Mutational series of a nanobody modelled against 6-carboxy-5,6,7,8-tetrahydropterin synthase

The surface covered by the nanobody (VHH) was a largely helical patch on 6-carboxy-5,6,7,8-tetrahydropterin synthase from Clostridia. One helix presented charged, aromatic and small side chains, and beside it lay a loop carrying prolines and phenylalanine. Every structure and outcome described here came from computation, and no binding was measured.

The target sequence was: MYRLTVKGSFSAAHRLPDHPSPCSRLHGHNWEVAVTVIGEELGPDGMLLDFAVLKQILREVLAKLDHQYLNELPPFGKEFPPTAENLARYIYHEVAARLASYSAVTLQEVRVGESPSAWVVYTP

The starting binder sequence was: QLQLVESGGGLVQAGGSMRLSCAASGSSYFLYSGWHRQAPGKQRELVAAIGWISTNYDDSVKGRFTISRDNTKNTVYLQMNSLKVEDTAVYYCAREDIFPTPTMYWGQGTQVTVSS

Backbone model:
Amino acid sequence: MYRLTVKGSFSAAHRLPDHPSPCSRLHGHNWEVAVTVIGEELGPDGMLLDFAVLKQILREVLAKLDHQYLNELPPFGKEFPPTAENLARYIYHEVAARLASYSAVTLQEVRVGESPSAWVVYTP
Amino acid sequence: QLQLVESGGGLVQAGGSMRLSCAASGSSYFLYSGWHRQAPGKQRELVAAIGWISTNYDDSVKGRFTISRDNTKNTVYLQMNSLKVEDTAVYYCAREDIFPTPTMYWGQGTQVTVSS
Repeated sequence: MYRLTVKGSFSAAHRLPDHPSPCSRLHGHNWEVAVTVIGEELGPDGMLLDFAVLKQILREVLAKLDHQYLNELPPFGKEFPPTAENLARYIYHEVAARLASYSAVTLQEVRVGESPSAWVVYTP
Repeated sequence: QLQLVESGGGLVQAGGSMRLSCAASGSSYFLYSGWHRQAPGKQRELVAAIGWISTNYDDSVKGRFTISRDNTKNTVYLQMNSLKVEDTAVYYCAREDIFPTPTMYWGQGTQVTVSS
């Protein structure tokens, strides 16, 4: 079994109005994201998936989030607050949809970090 | 509990068109929806997938099938054109919405039969 991981980042602001701390105020992060795919069968080129393909997919997904106020960017809002957990779920499904035609790989997990020291991992 | 209702299946001649619909009984947006199909004696396979805005298709249906969403009706569609006999299967809608507890919901399935 092989595991491929690529990283990306984006800058976005959010607030968590129901949180009892400074998180209820508007603030920004440089969000760090990692995406991991798994598979067992290499293609004729000896690769499970070209890193450039996975990097481009991630870049395109993150471009939609970059320089946004996430609370005003659907589907985020009151019912789906833009927490690291929900960002990880959102990114997971956007990447998974774009990978649907690559039958040799499975999207394993998405990691989202607000800082270098704290990460959420989403694995369905 | 969220319930998914597929509709639009039935009998169609090869070369024909059909649109499947998958409506949710709740009032929430979905983060992901997929159409899967299962022919008798075969494994269930992904046909088309849609995230919030990202789409993709299995190679066997590219150019013939289109997945789309209507957020005002909380519905996802699969437009199937140029149908072939090998497209005959039970089609299932799978969906994950924005609920706090991540759960993939499945519809009961709708039969699509393509006659030669």

Residues were numbered sequentially along each chain, without an antibody numbering scheme. In the starting model, the binder's CDR1 rested near target H93, CDR2 lay across target E94 and R98, and CDR3 reached target R89 and the loop around F80. Each step introduced one mutation into the baseline, meaning the best design up to that point, and was judged against it.

Step 1, W52Q, changed a CDR2 tryptophan that lay against target P74, P75 and Y90. Its side chain hydrogen-bonded to the P74 backbone, and its main chain to target E94. The modelled interface deteriorated sharply, and the variant could not be placed reliably. Glutamine can donate a hydrogen bond, but it probably could not replace the broad aromatic face that suits proline and tyrosine rings.

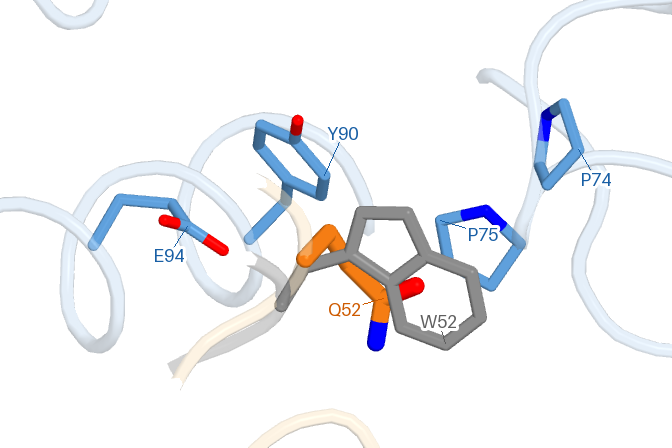
Binder mutation W52Q, with the old side chain in gray, the new one in orange, and target P74, P75, Y90 and E94 in blue. Each close-up shows one of several predicted models, with close polar atoms joined by dashes; the discussion ignores those that don't recur across predictions.

In step 2, I98Y replaced a CDR3 isoleucine in contact with target E79 and F80. Predicted affinity was much lower. No dependable binding geometry emerged, so new contacts could not be read, although the longer, rigid ring may have been too large for the space beside this loop.

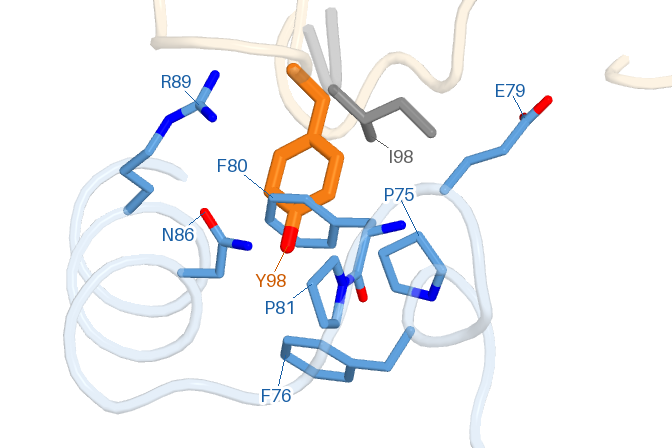
The I98Y variant laid onto the baseline pose, near target E79, F80 and R89.

Step 3 introduced G51V in CDR2, where the glycine only grazed target H93, E94 and A97. This was predicted to be very harmful, and it left the binder's position uncertain. A glycine with little contact can still matter, and here it plausibly allowed a close approach to the helix or a backbone shape that other residues resist.

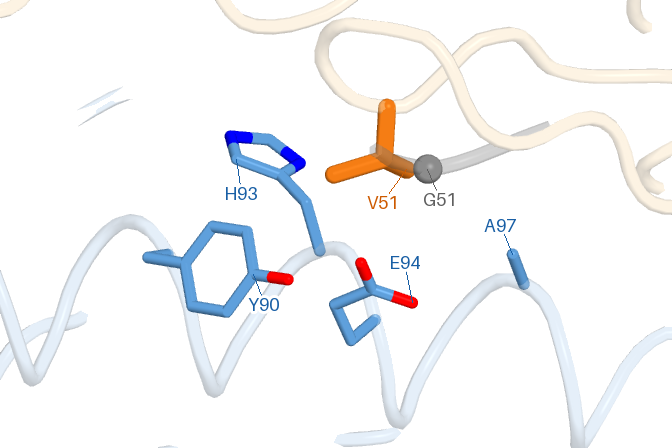
Binder mutation G51V opposite target Y90, H93, E94 and A97.

Step 4, Y29G, removed a CDR1 tyrosine that had no consistent contact with the target. The modelled interface improved greatly, and Y29G entered the baseline. The glycine had no persistent contact either. Elsewhere, binder Y32 gained contact with target A97 and binder S54 gained a hydrogen bond to the target E94 backbone, while binder W52 lost its bond to target P74. These small shifts did not readily explain so large a gain, which may have come from CDR1 adopting a more suitable shape.

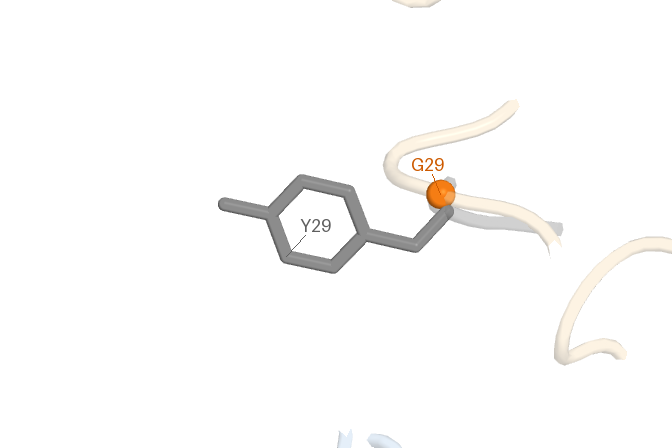
Binder mutation Y29G, with no target residue near enough to be drawn.

Step 5 returned to binder I98, now resting on target F80, with I98E. The mutation was expected to hurt badly, and it yielded no trustworthy model of the complex. A carboxylate would be a poor partner for the phenyl ring and might be repelled by target E79. Together with the tyrosine result, this suggested a preference for a nonpolar side chain of moderate size.

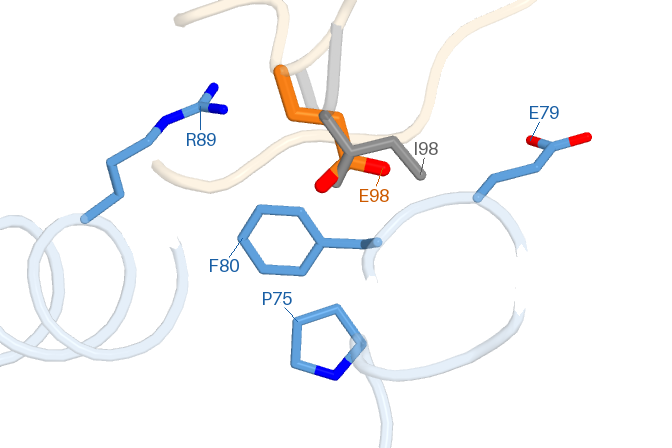
Binder mutation I98E beside target P75, E79, F80 and R89.

In step 6, F99I altered a CDR3 residue that hydrogen-bonded to target R89 through its backbone. Predicted affinity was essentially unchanged, and the baseline kept phenylalanine. The isoleucine merely brushed R89, and binder E96 lost its hydrogen bond to target H93. The aromatic ring therefore seemed to contribute little.

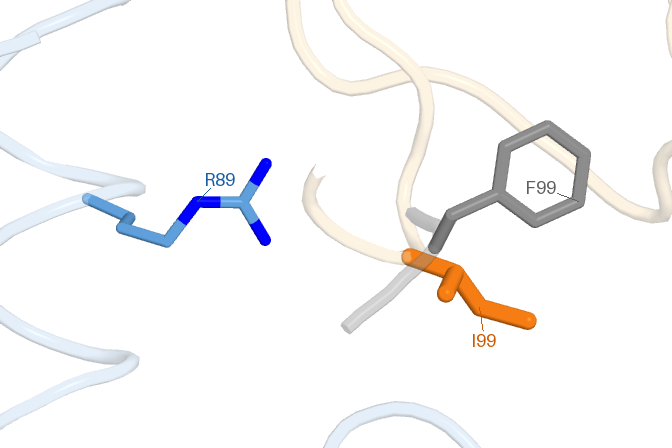
Binder mutation F99I next to target R89.

Step 7 made Y32I in CDR1, at a tyrosine lying against target H93 and A97. A steep fall in predicted affinity followed, with no well-defined placement of the binder. The shorter, branched isoleucine probably could not reproduce the reach of the tyrosine or its flat contact with the histidine.

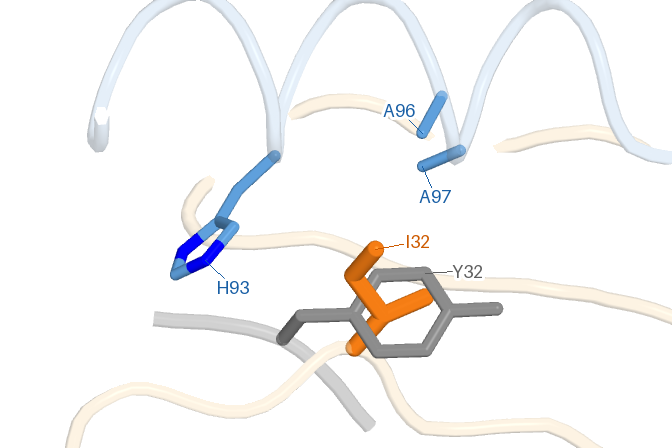
Binder mutation Y32I with target H93, A96 and A97.

Step 8, G51K, put lysine at the CDR2 glycine, which in this baseline lightly touched target E94 and A97. The modelled interface deteriorated severely, and the binder had no reliable orientation. Any attraction to E94 apparently did not compensate for the added side chain. Since valine and lysine differ widely in chemistry, lack of room or a need for glycine's backbone freedom was the likeliest shared cause.

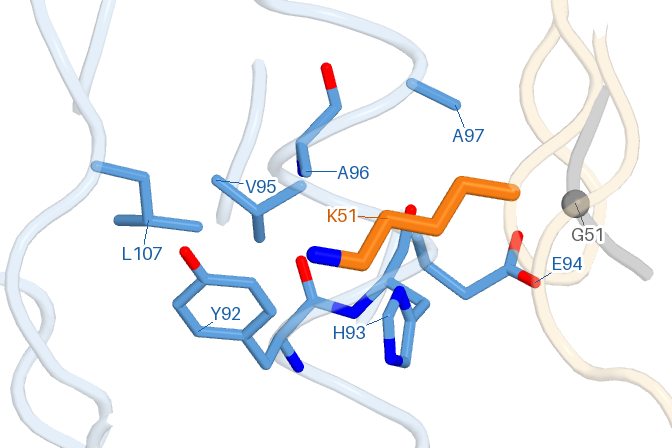
The G51K variant superimposed on the baseline pose, facing target H93, E94 and A97.

In step 9, E96T replaced a CDR3 glutamate that formed a salt bridge with target R89 and both touched and hydrogen-bonded to target H93. The change was predicted to be harmless but brought no advantage, so it was not retained. Threonine still lay against H93, without those polar links. Binder Y32 gained contact with target A96, and binder W52 regained its bond to target P74, while the bonds from binder S54 to the target E94 backbone and from binder F99 to target R89 disappeared. The salt bridge may have been worth little, as is common near solvent, or the gains may have offset the losses.

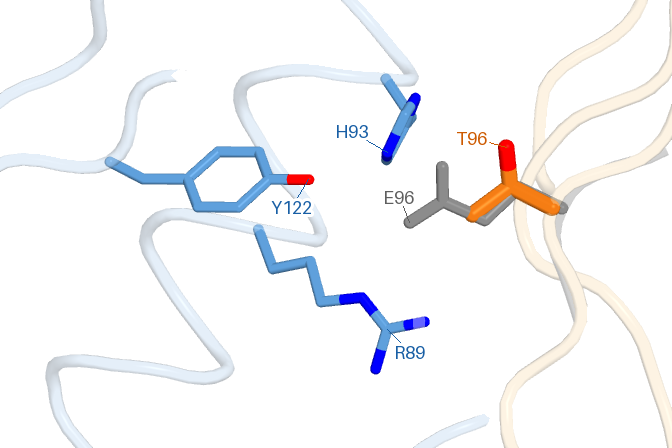
Binder mutation E96T among target R89, H93 and Y122.

Step 10, S54G, removed the side chain of a CDR2 serine that sat against target E94 and R98 and hydrogen-bonded to both, with further bonds involving its own backbone and that of E94. Predicted affinity was far lower, and the complex could not be modelled with confidence. Loss of the hydroxyl probably undid part of this polar network, and glycine may also have loosened the loop.

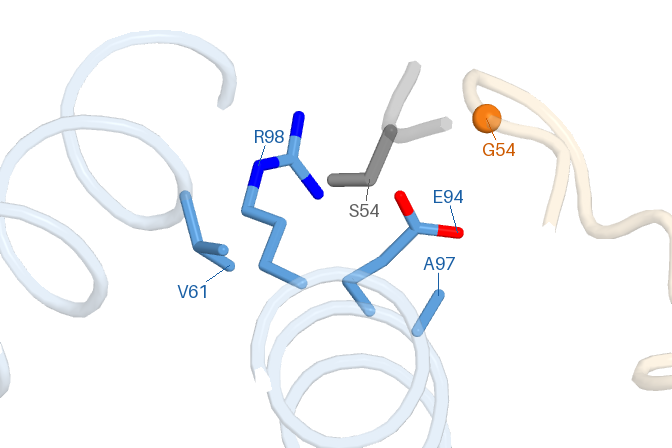
Binder mutation S54G near target V61, E94, A97 and R98.

Step 11 exchanged the same serine, with its bonds to target E94 and R98, for asparagine (S54N). This was expected to hurt substantially. Asparagine still hydrogen-bonded to both residues and touched R98, and binder W52 recovered its bond to target P74. However, the close fit against E94 and the bond to its backbone were gone. Hydrogen bonding alone thus appeared insufficient, and the compactness of serine probably mattered too.

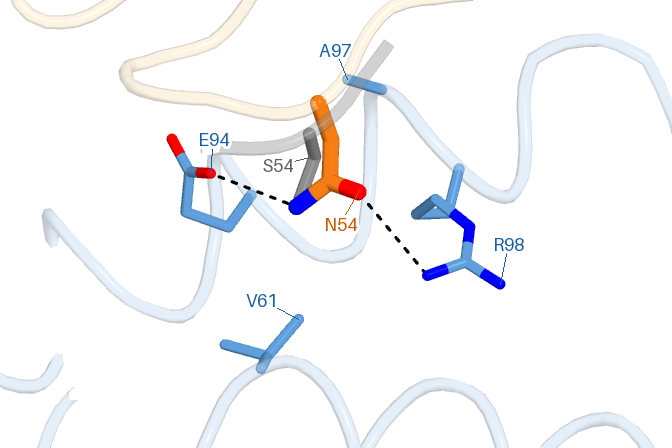
Binder mutation S54N with target V61, E94, A97 and R98.

In step 12, F99T placed threonine at the CDR3 phenylalanine whose main chain bonded to target R89. Predicted affinity was higher, and F99T joined Y29G in the baseline. The backbone bond persisted and no new contact appeared, so the contacts did not account for the gain. Because isoleucine, also branched at the beta carbon, had been neutral, the smaller size or polarity of threonine may have been what suited the position.

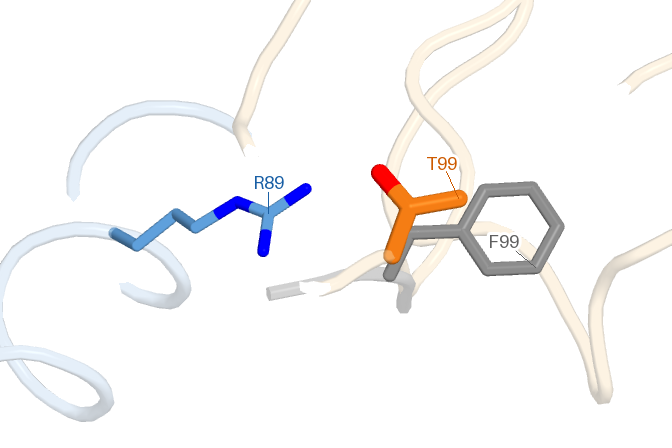
Binder mutation F99T beside target R89.

Step 13, N56L, changed a CDR2 asparagine that hydrogen-bonded to target S101 and to the backbone of target A97 and R98. The mutation was predicted to be strongly harmful, and no credible arrangement of the two proteins was obtained. Leucine may have crowded the end of the helix, covering polar backbone groups with a bulky side chain that could not bond to them.

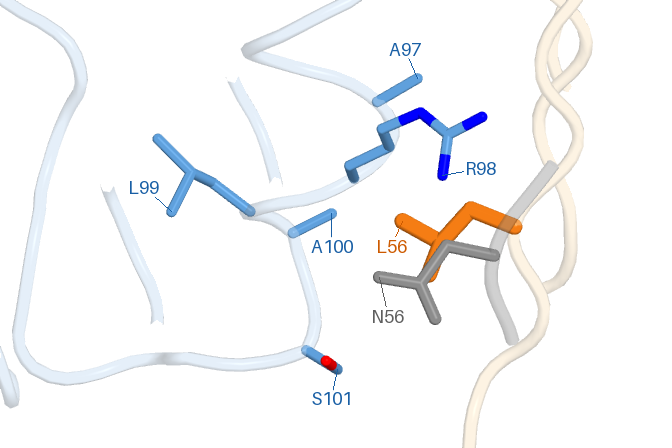
Binder mutation N56L alongside target A97, R98, A100 and S101.

Step 14 introduced L31R in CDR1, where leucine was nestled among target F80, R89 and H93. The modelled interface deteriorated markedly, leaving the binding mode unresolved. Arginine would bring a long, positively charged side chain close to R89, so repulsion and the loss of a snug nonpolar fit were both plausible causes.

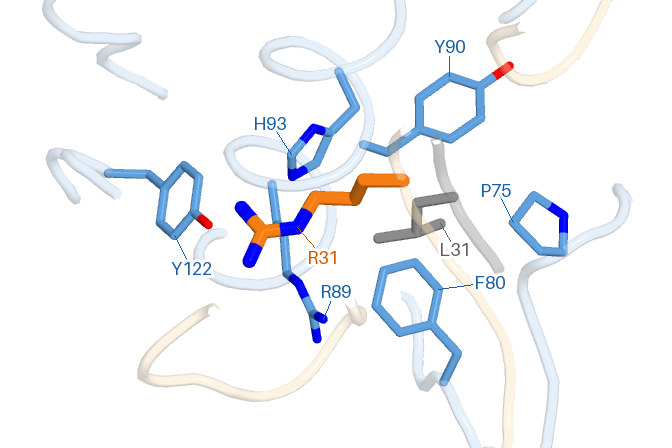
The L31R variant laid onto the baseline pose, among target F80, R89, Y90 and H93.

In step 15, S54K replaced the binder serine that still hydrogen-bonded to target E94 and R98 and leaned on R98. The variant had much lower predicted affinity and no settled position on the target. Although lysine could in principle pair with E94, it was probably too long for the site and too near the positive charge of R98. Glycine, asparagine and lysine had thus all fallen well short of serine.

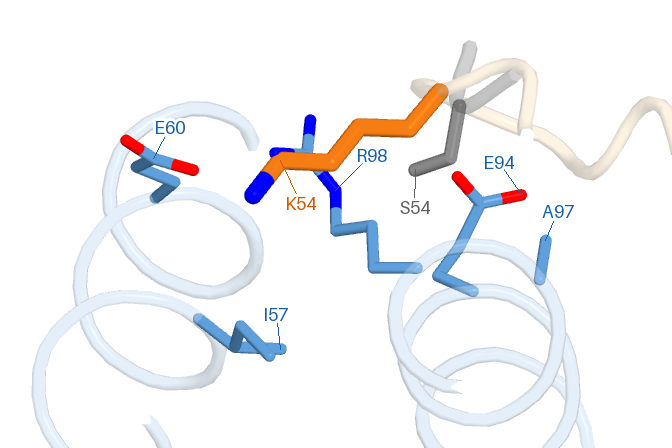
The S54K variant overlaid on the baseline pose, near target E60, E94, A97 and R98.

Step 16, N56G, removed the binder asparagine side chain that bonded to target S101 and the main chain of target A97 and R98. This was predicted to be helpful, and the mutation was added to the baseline. Glycine made only glancing contact with target A97 and A100, but neighboring binder Y57 gained a backbone-to-backbone hydrogen bond with target S101. Binder L31 also reached target Y90 and binder I98 reached target E79, while binder Y32 lost contact with target A97. Both leucine and glycine lacked the asparagine amide, so their opposite outcomes suggested that space or flexibility mattered more here than side-chain hydrogen bonds.

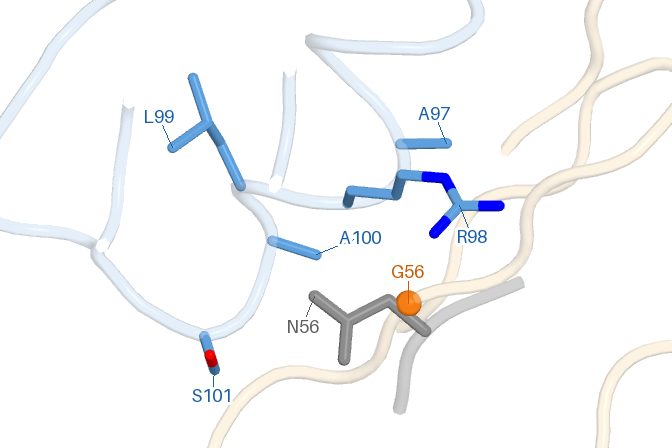
Binder mutation N56G opposite target A97, R98, A100 and S101.

Step 17 made Y57L at the CDR2 tyrosine whose backbone bonded to that of target S101. The modelled interface was about as good as before, and the baseline retained tyrosine. Leucine preserved the bond, and binder Y32 regained contact with target A97. Such tolerance was consistent with an interaction carried by the main chain.

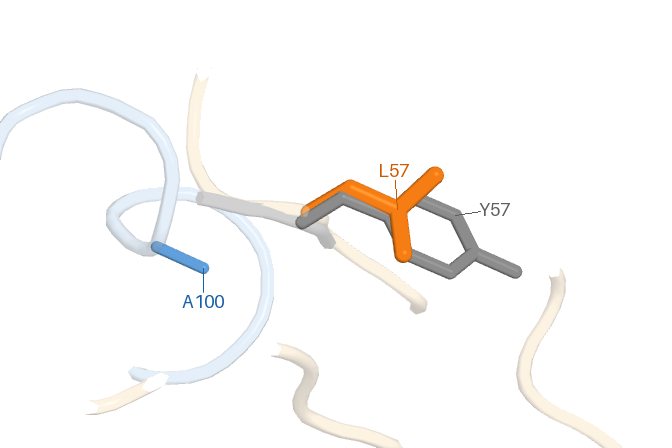
Binder mutation Y57L near target A100.

The best design overall combined Y29G, F99T and N56G. Its predicted affinity was far higher than that of the start, and its interface was modelled with confidence.

Its sequence was: QLQLVESGGGLVQAGGSMRLSCAASGSSGFLYSGWHRQAPGKQRELVAAIGWISTGYDDSVKGRFTISRDNTKNTVYLQMNSLKVEDTAVYYCAREDITPTPTMYWGQGTQVTVSS

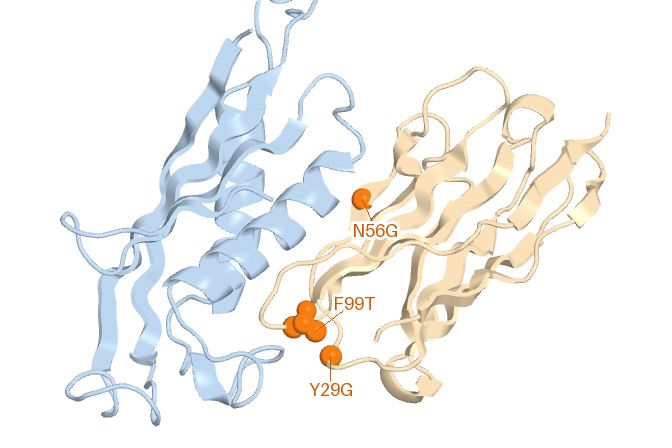
The whole final complex, with the target in pale blue, the binder in pale orange, and the side chains that differ from the start as orange spheres.

Taken together, the predictions favored a binder that combined nonpolar contacts with a compact polar network. They favored tryptophan at binder position 52 against target P74, P75 and Y90, tyrosine at binder position 32 against target H93, and medium-sized aliphatic side chains at binder positions 31 and 98 around target F80. Target E94 and R98 were best served by the small hydroxyl side chain of binder S54 and the adjacent CDR2 backbone. Target R89 was engaged by the CDR3 backbone and binder E96, although that salt bridge appeared dispensable.

Around this core, the predictions favored glycine at binder positions 29, 51 and 56 and threonine at 99, while position 57 accepted either tyrosine or leucine. On the binder they disfavored added bulk at 51, leucine at 56, loss of the aromatic rings at 32 and 52, arginine at 31, glutamate or tyrosine at 98, and every tested replacement of S54.